Binding a mixed surface on nitrogen regulator I

How does a small helical protein cover a surface where greasy side chains lie among charges and exposed backbone? It must bury the nonpolar parts without stranding polar groups that water would otherwise satisfy. That is the problem posed by the response regulator for gln, nitrogen regulator I (NRI), from Bacteroidota, shown here as what may be a single domain.

Target: MQNELIRVMLADDDEDDRLFFKEAFDEIKIKTSVTTLNNGIELMNYLTKPDAVLPHVLFLDLNMPGKTGIDCLKEIKQIDRLKNIAIAIYSTSASDEDIEETFVQGANVYIKKPHEFSTLKNILSDVITLNWQYHTSGLNRDNFLLSI

Starting design, a 93-residue minibinder: GKEELLEAKQIFLLAGFAWRQLLQKNPDLSESILEALYNAVKGPKEKFLEAIKKVEEEEGEDVSQFYHLLDMFDPEIMKRAYKRYRKLEKEKQ

Folding the sequences together gives this model.
């Protein structure tokens, strides 16, 4: 967390949501590099380039026209180079069906988009901190199973 | 108070996140281990919810941000999703 730049990516077709997302990270004290992509086609075109710099965390809108967030999630998890990207679903919807399906397909967390900027900042800070804490803690299957 | 709420939040989020990582990477968990993991998240979720309600009632404070976090890791949904994931992984073999 202290000296490493965390690479964050958002795929979302809503310009205001992309702006809010970038503005939230500008106010979070964690050092991040934030890239936004306008839709699922643009996301997959970027990620599949052999020289692409991959995000540590991808925030993925479900409700993109054309290639949906679920489509992208499935494609990402089928590609060996991409399947270890941490995926946070970032959706206006919080139906049990959407949450369940995204977890089946490999999403790491599910986020219902907040309406308030302060709430957005807090949620994004929590997600980035959780991902960093988990990966730097040395926690794994054996350690976690022994602790429960 | 707010200190207890923030502690309960962190415990729930860490438990849920760690559990989700284990489920995603281990399609071979036994039913007893799966149930233990479920309870390891359910308990912290219940305590977080209790802390949210206590702050809401006693301090009148806007707690909507914390309710957003409860849906991030729903142990019932995650258990159902794991069973489907396990079936899909078995079919690939």

Every structure and every verdict on binding below comes from computation, and none from measurement. Mutations are always in the binder, and each mutant is compared with the baseline, the best design up to that point.

Would K9G/A40L bind the target more weakly than the baseline, or more strongly? More weakly, by prediction. In the first helix, Lys9 forms a salt bridge with the target's Asp126, which glycine cannot make. In the second, Ala40 rests against the target's Ile148, while the larger leucine finds no lasting partner. The binder's Gln21 also loses its hydrogen bond to the target's Asn108. Either mutation could be responsible, and both are dropped.

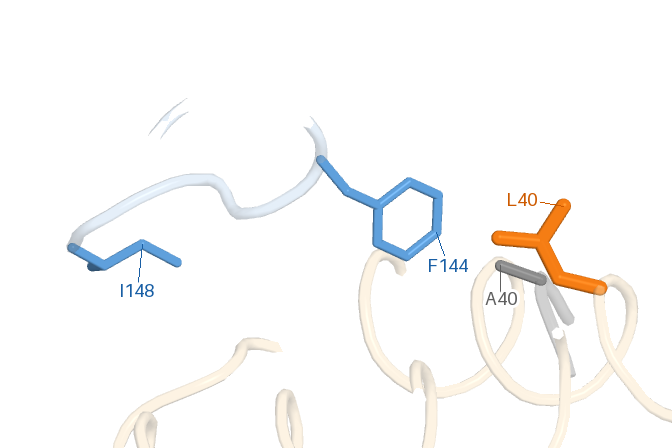
A40L beside the target's Phe144 and Ile148, with the old side chain in gray, the new one in orange and target residues in blue. Here and below, any dashes link polar atoms that lie close in one sampled model; only those that persist from model to model count as bonds in the text.

True or false: would R20Y/Q21L favor binding? False; it is predicted to disfavor binding heavily. Arg20, in the first helix, hydrogen-bonds to the target's backbone at Phe103 and Ala107, and tyrosine keeps only the Phe103 bond. Gln21 bonds to the target's Asn108, whereas leucine meets the target's Leu145 and Ile148 instead. The whole binder shifts, suggesting that these polar links help hold it in register. The baseline stands.

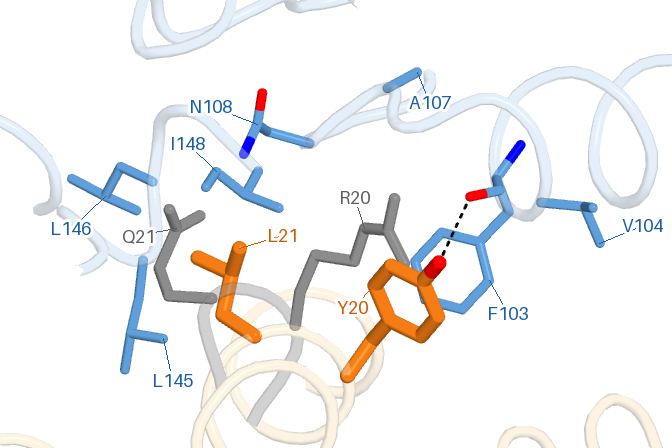
R20Y/Q21L with target residues including Phe103, Ala107, Asn108, Leu145 and Ile148.

Following F17L/H68A, how does the binder compare with the baseline? It is expected to bind worse. The ring of Phe17, in the first helix, spans the target's Val109, Leu130, Asn131 and Tyr134, but leucine reaches only Leu130 and Tyr134. His68, in the third helix, lies against the target's Lys112, Pro114 and Ile123, while alanine merely grazes Ile123. Both mutations probably leave surface uncovered, and neither is kept.

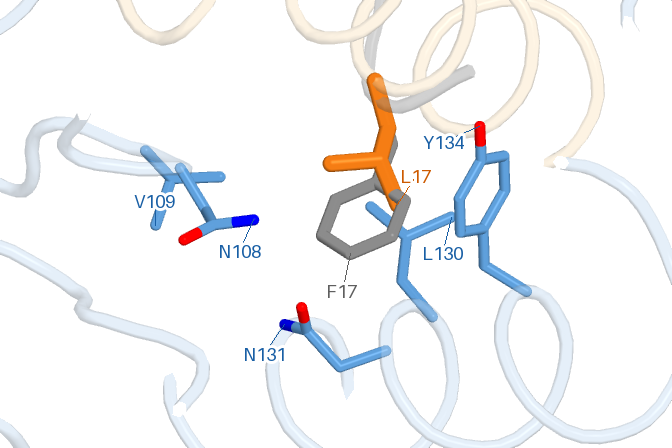
F17L with the target's Asn108, Val109, Leu130, Asn131 and Tyr134.

Does L22K/A81L retain, exceed or fall short of the baseline's binding? It falls far short in the prediction. Leu22, in the first helix, lies against the target's Arg141 and Phe144, and Ala81, in the fourth, against its Glu100, Phe103 and Val104. The mutant cannot be placed reliably on the target, so its contacts are unknown. Crowding by leucine or an unwelcome charge on lysine is conceivable. The pair is discarded.

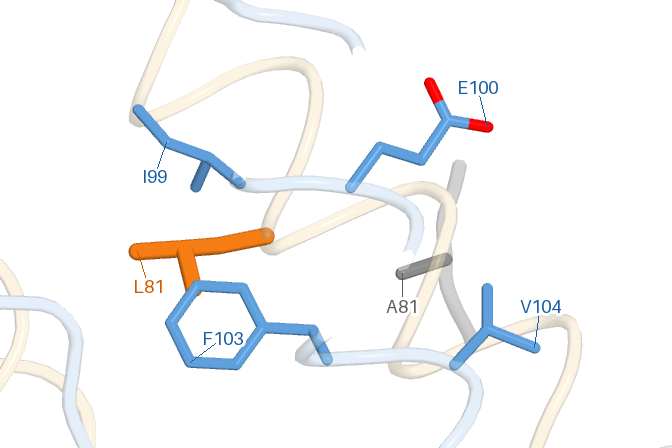
A81L laid onto the earlier design's pose, with the target's Ile99, Glu100, Phe103 and Val104.

True or false: with L22R, does the binder lose ground to the baseline? False; it is predicted to bind about as well. Arginine gives up leucine's contacts with the target's Arg141 and Phe144 and leans on its Leu145 instead. A positive charge can thus be accommodated here, which casts some suspicion on A81L in the previous mutant, although lysine need not behave like arginine. Leu22 stays.

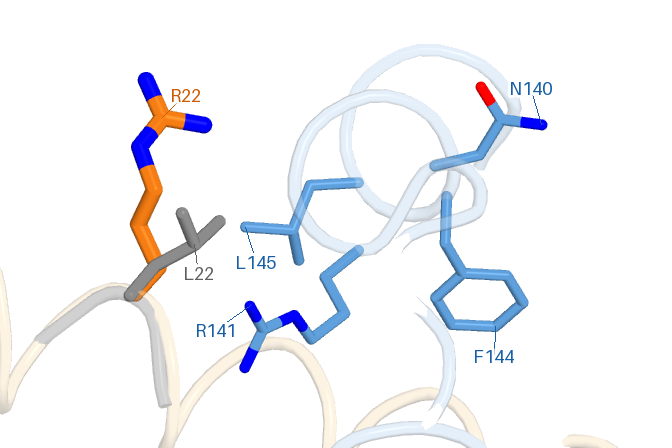
L22R with the target's Asn140, Arg141, Phe144 and Leu145.

Is Y85L a gain, a loss or neutral for binding? Neutral, as modelled. Tyr85, in the fourth helix, only brushes the target's Val104, and leucine settles against the neighboring Phe103. A new hydrophobic contact at the rim of the site apparently adds little, and the baseline is unchanged.

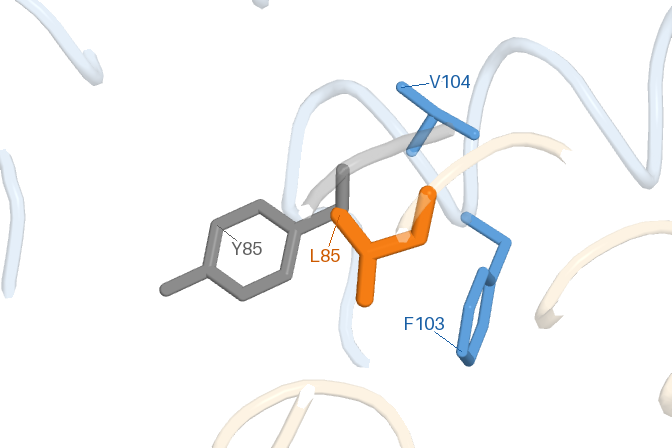
Y85L with the target's Phe103 and Val104.

Would L22M bind more weakly than the baseline, or more strongly? More weakly, the prediction says. Methionine touches the same target residues as leucine, Arg141 and Phe144. The binder's Gln21 loses its hydrogen bond to the target's Asn108, but that also happens with L22R at no evident cost. The contacts do not explain this result, and the mutation is left behind.

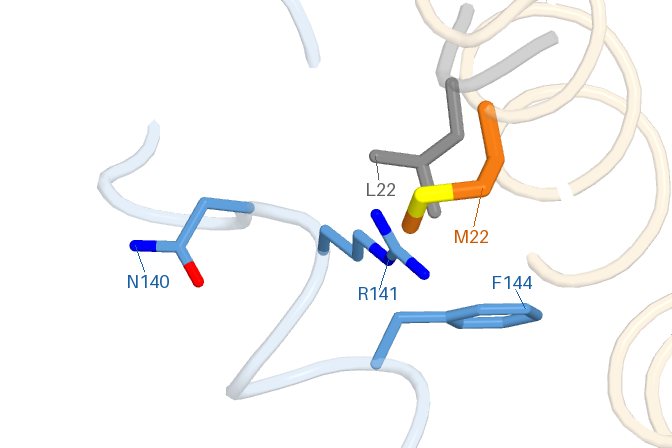
L22M with the target's Asn140, Arg141 and Phe144.

True or false: would L69Q favor binding? True, according to the computation. Leu69, in the third helix, makes only glancing contact with the target's Ile123 and Asp126. Glutamine hydrogen-bonds to Asp126, and an amide is plausibly a better neighbor for a carboxylate than a hydrocarbon is. The binder's Met72 loses contact with the target's Val109, yet the balance is favorable. L69Q joins the baseline.

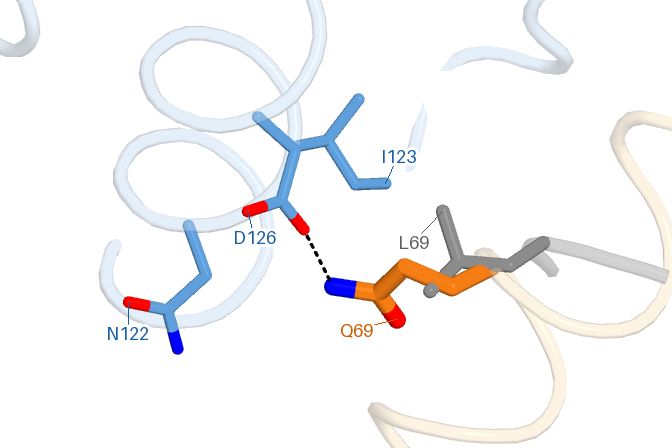
L69Q with the target's Asn122, Ile123 and Asp126.

Following R20N/D74Q, how does the binder compare with the baseline? It is predicted to bind better. In this baseline, Arg20 bonds to the target's backbone at Ala107 and Asn108 and touches its Phe103. The much shorter asparagine does the same, though it no longer reaches Val109. Asp74, in a loop, has no lasting partner, while glutamine skims the target's Ile99. The binder's Met72 also gains a backbone-to-backbone hydrogen bond with the target's strand at Tyr110.

A compact side chain may let the surfaces settle together, or removing a negative charge may help near the target's acidic helix. The two effects cannot be separated, and both mutations are carried forward.

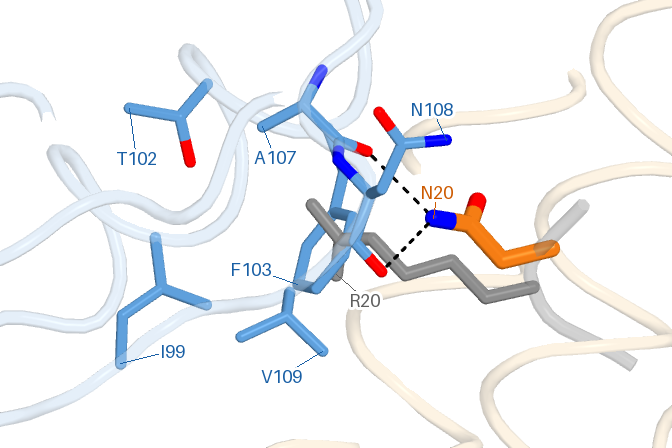
R20N with target residues including Phe103, Ala107, Asn108 and Val109.

Does A36E/A81G retain, exceed or fall short of the baseline's binding? It is expected to retain it. Ala36, in the second helix, hardly reaches the target's Ile148, while glutamate lies against its Leu145. Glycine at 81 loosens alanine's contact with the target's Phe103 and Val104. Either both changes are mild or they offset each other, and neither is adopted.

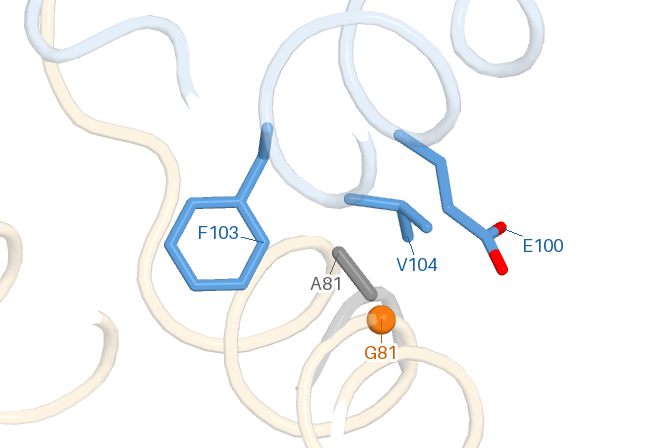
A81G with the target's Glu100, Phe103 and Val104.

True or false: with L29I/Y85K, does the binder lose ground to the baseline? False; the modelled binding is about equal. Neither leucine nor isoleucine at loop position 29 holds a persistent contact with the target. Lys85 rests on the target's Val104, presumably through its hydrocarbon stem, where tyrosine only brushed it. The baseline stays as it is.

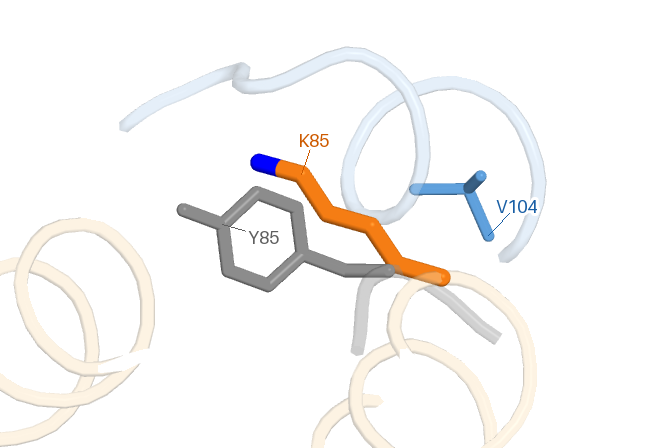
Y85K, from the L29I/Y85K mutant, with the target's Val104.

Is K54E/Y85K a gain, a loss or neutral? Neutral, by prediction. Position 54, in the second helix, engages the target with neither charge, and Lys85 again meets the target's Val104. With aromatic, aliphatic and charged residues all faring alike, position 85 looks permissive. Neither mutation is kept.

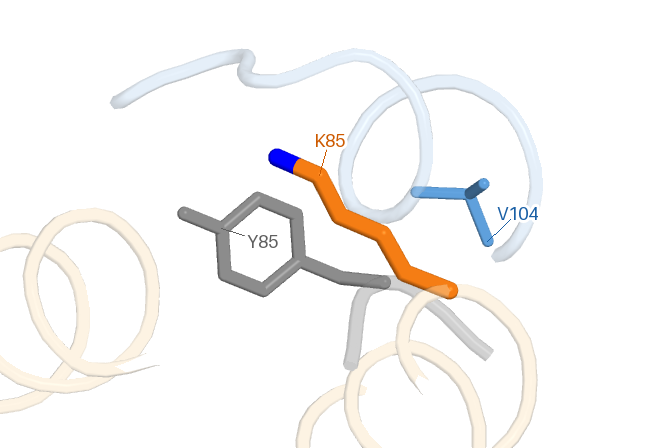
Y85K, from the K54E/Y85K mutant, with the target's Val104.

Would Q65E bind more weakly than the baseline, or more strongly? Probably neither; the predictions are roughly equal. Gln65, in the third helix, touches the target's Thr119 and hydrogen-bonds to its Asn122. Glutamate has nearly the same shape and can also accept a hydrogen bond, and it preserves both interactions. Gln65 remains.

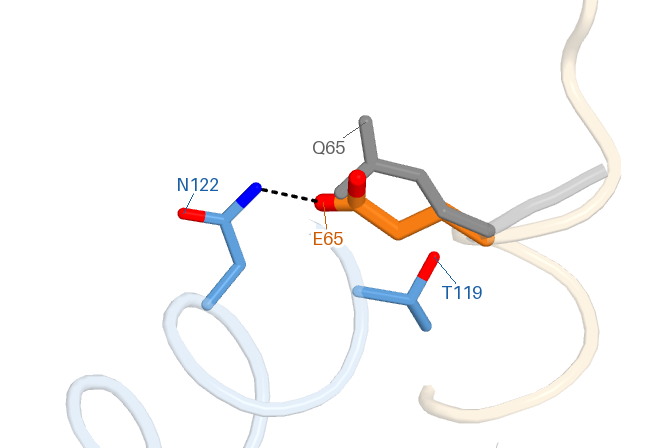
Q65E with the target's Thr119 and Asn122.

True or false: would K25E/L37M favor binding? True, as computed. Lys25, in the first helix, has no regular partner, and glutamate just reaches the target's Tyr134. In the second helix, methionine keeps Leu37's contact with the target's Phe144 and trades Ile148 for Leu145. Nearby, the binder's Asp28 gains a salt bridge with the target's Arg141, and its Ala15 and Ala36 meet the target's Ile148 and Leu145, respectively. The charge reversal may suit the neighborhood of Arg141, or flexible methionine may fit better. Both mutations enter the baseline.

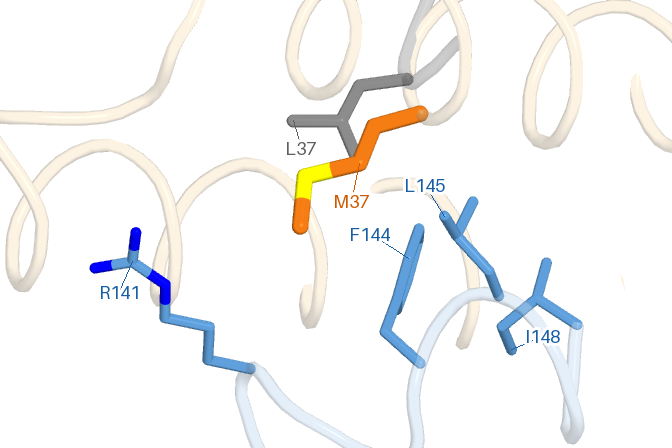
L37M with the target's Arg141, Phe144, Leu145 and Ile148.

Following Q24M/Q65Y, how does the binder compare with the baseline? It is predicted to bind worse. Gln24, in the first helix, hydrogen-bonds to the target's backbone at Gly106 and Ala107, whereas methionine only lies against Gly106. Tyrosine at 65 still touches the target's Thr119 but loses the bond to Asn122. The binder's Leu14 and Phe17 shed some packing too. The lost hydrogen bonds are a likely cause, though the blame cannot be divided, and both glutamines stay.

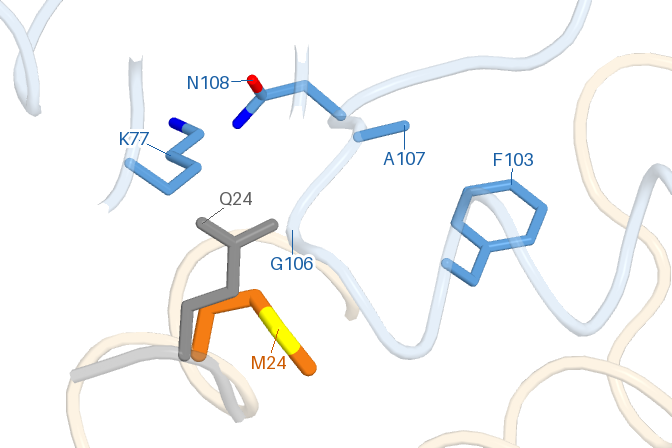
Q24M with target residues including Phe103, Gly106, Ala107 and Asn108.

Does A36G retain, exceed or fall short of the baseline's binding? It retains it in the model. Ala36 now rests on the target's Leu145, and without the methyl group that contact becomes faint. As with glutamate earlier, this edge position seems to ask for little. Alanine is kept.

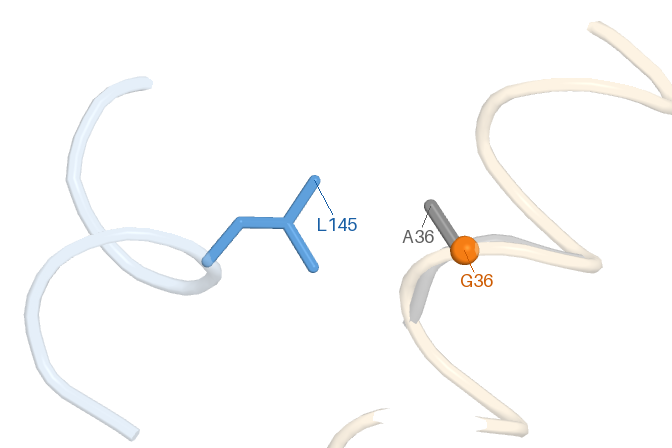
A36G with the target's Leu145.

True or false: with R80K, does the binder lose ground to the baseline? False; it is expected to bind about as well. Arg80, in the fourth helix, forms a salt bridge with the target's Glu100, and lysine preserves it while also lying against that residue. Either positive group appears to serve, so the baseline holds.

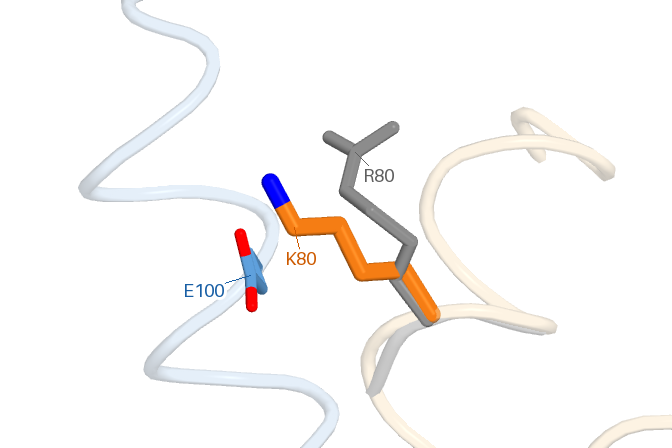
R80K with the target's Glu100.

The best design overall carries R20N, K25E, L37M, L69Q and D74Q. Its interface is modelled with confidence, and it is predicted to bind far better than the starting design.

Final design: GKEELLEAKQIFLLAGFAWNQLLQENPDLSESILEAMYNAVKGPKEKFLEAIKKVEEEEGEDVSQFYHQLDMFQPEIMKRAYKRYRKLEKEKQ

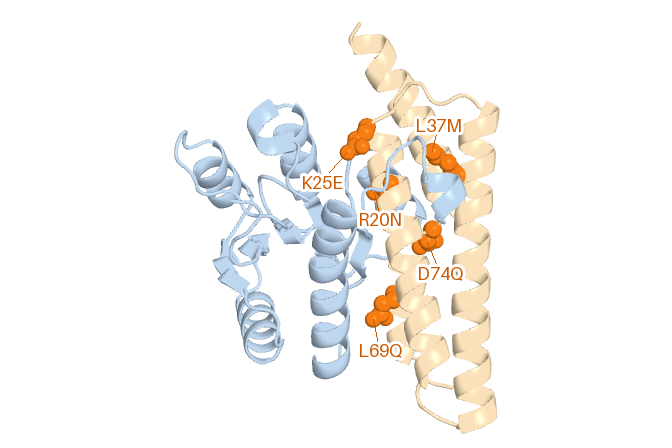
The whole final complex, with the target in pale blue, the binder in pale orange and side chains that differ from the start as orange spheres.

What, then, does this target want? The predictions favor a broad nonpolar center, with the binder's Phe17 across the target's Val109, Leu130 and Tyr134, and its His68 and Met72 against Ile123. The binder's Leu22 and Met37 cover the target's Phe144, while a small residue at 81 sits against Phe103 and Val104.

Around that packing, the predictions favor amides that satisfy the target's polar groups: Asn20 and Gln24 for the backbone from Gly106 to Asn108, Gln21 for Asn108, and Gln69 for Asp126, the only improvement traced to a single mutation. Glutamine or glutamate at 65 serves the target's Asn122. Charges are best complementary, with the binder's Lys9 facing Asp126, its Asp28 facing Arg141, and positive residues at 80 and 84 facing Glu100. Binder positions 36, 54 and 85 appear tolerant.

The predictions argue against methionine at 22. On the evidence of paired mutations, they also discourage shrinking Phe17 and His68, removing Lys9, enlarging Ala40 or Ala81, and replacing the hydrogen-bonding side chains at 20, 21, 24 and 65 with aromatic or greasy ones.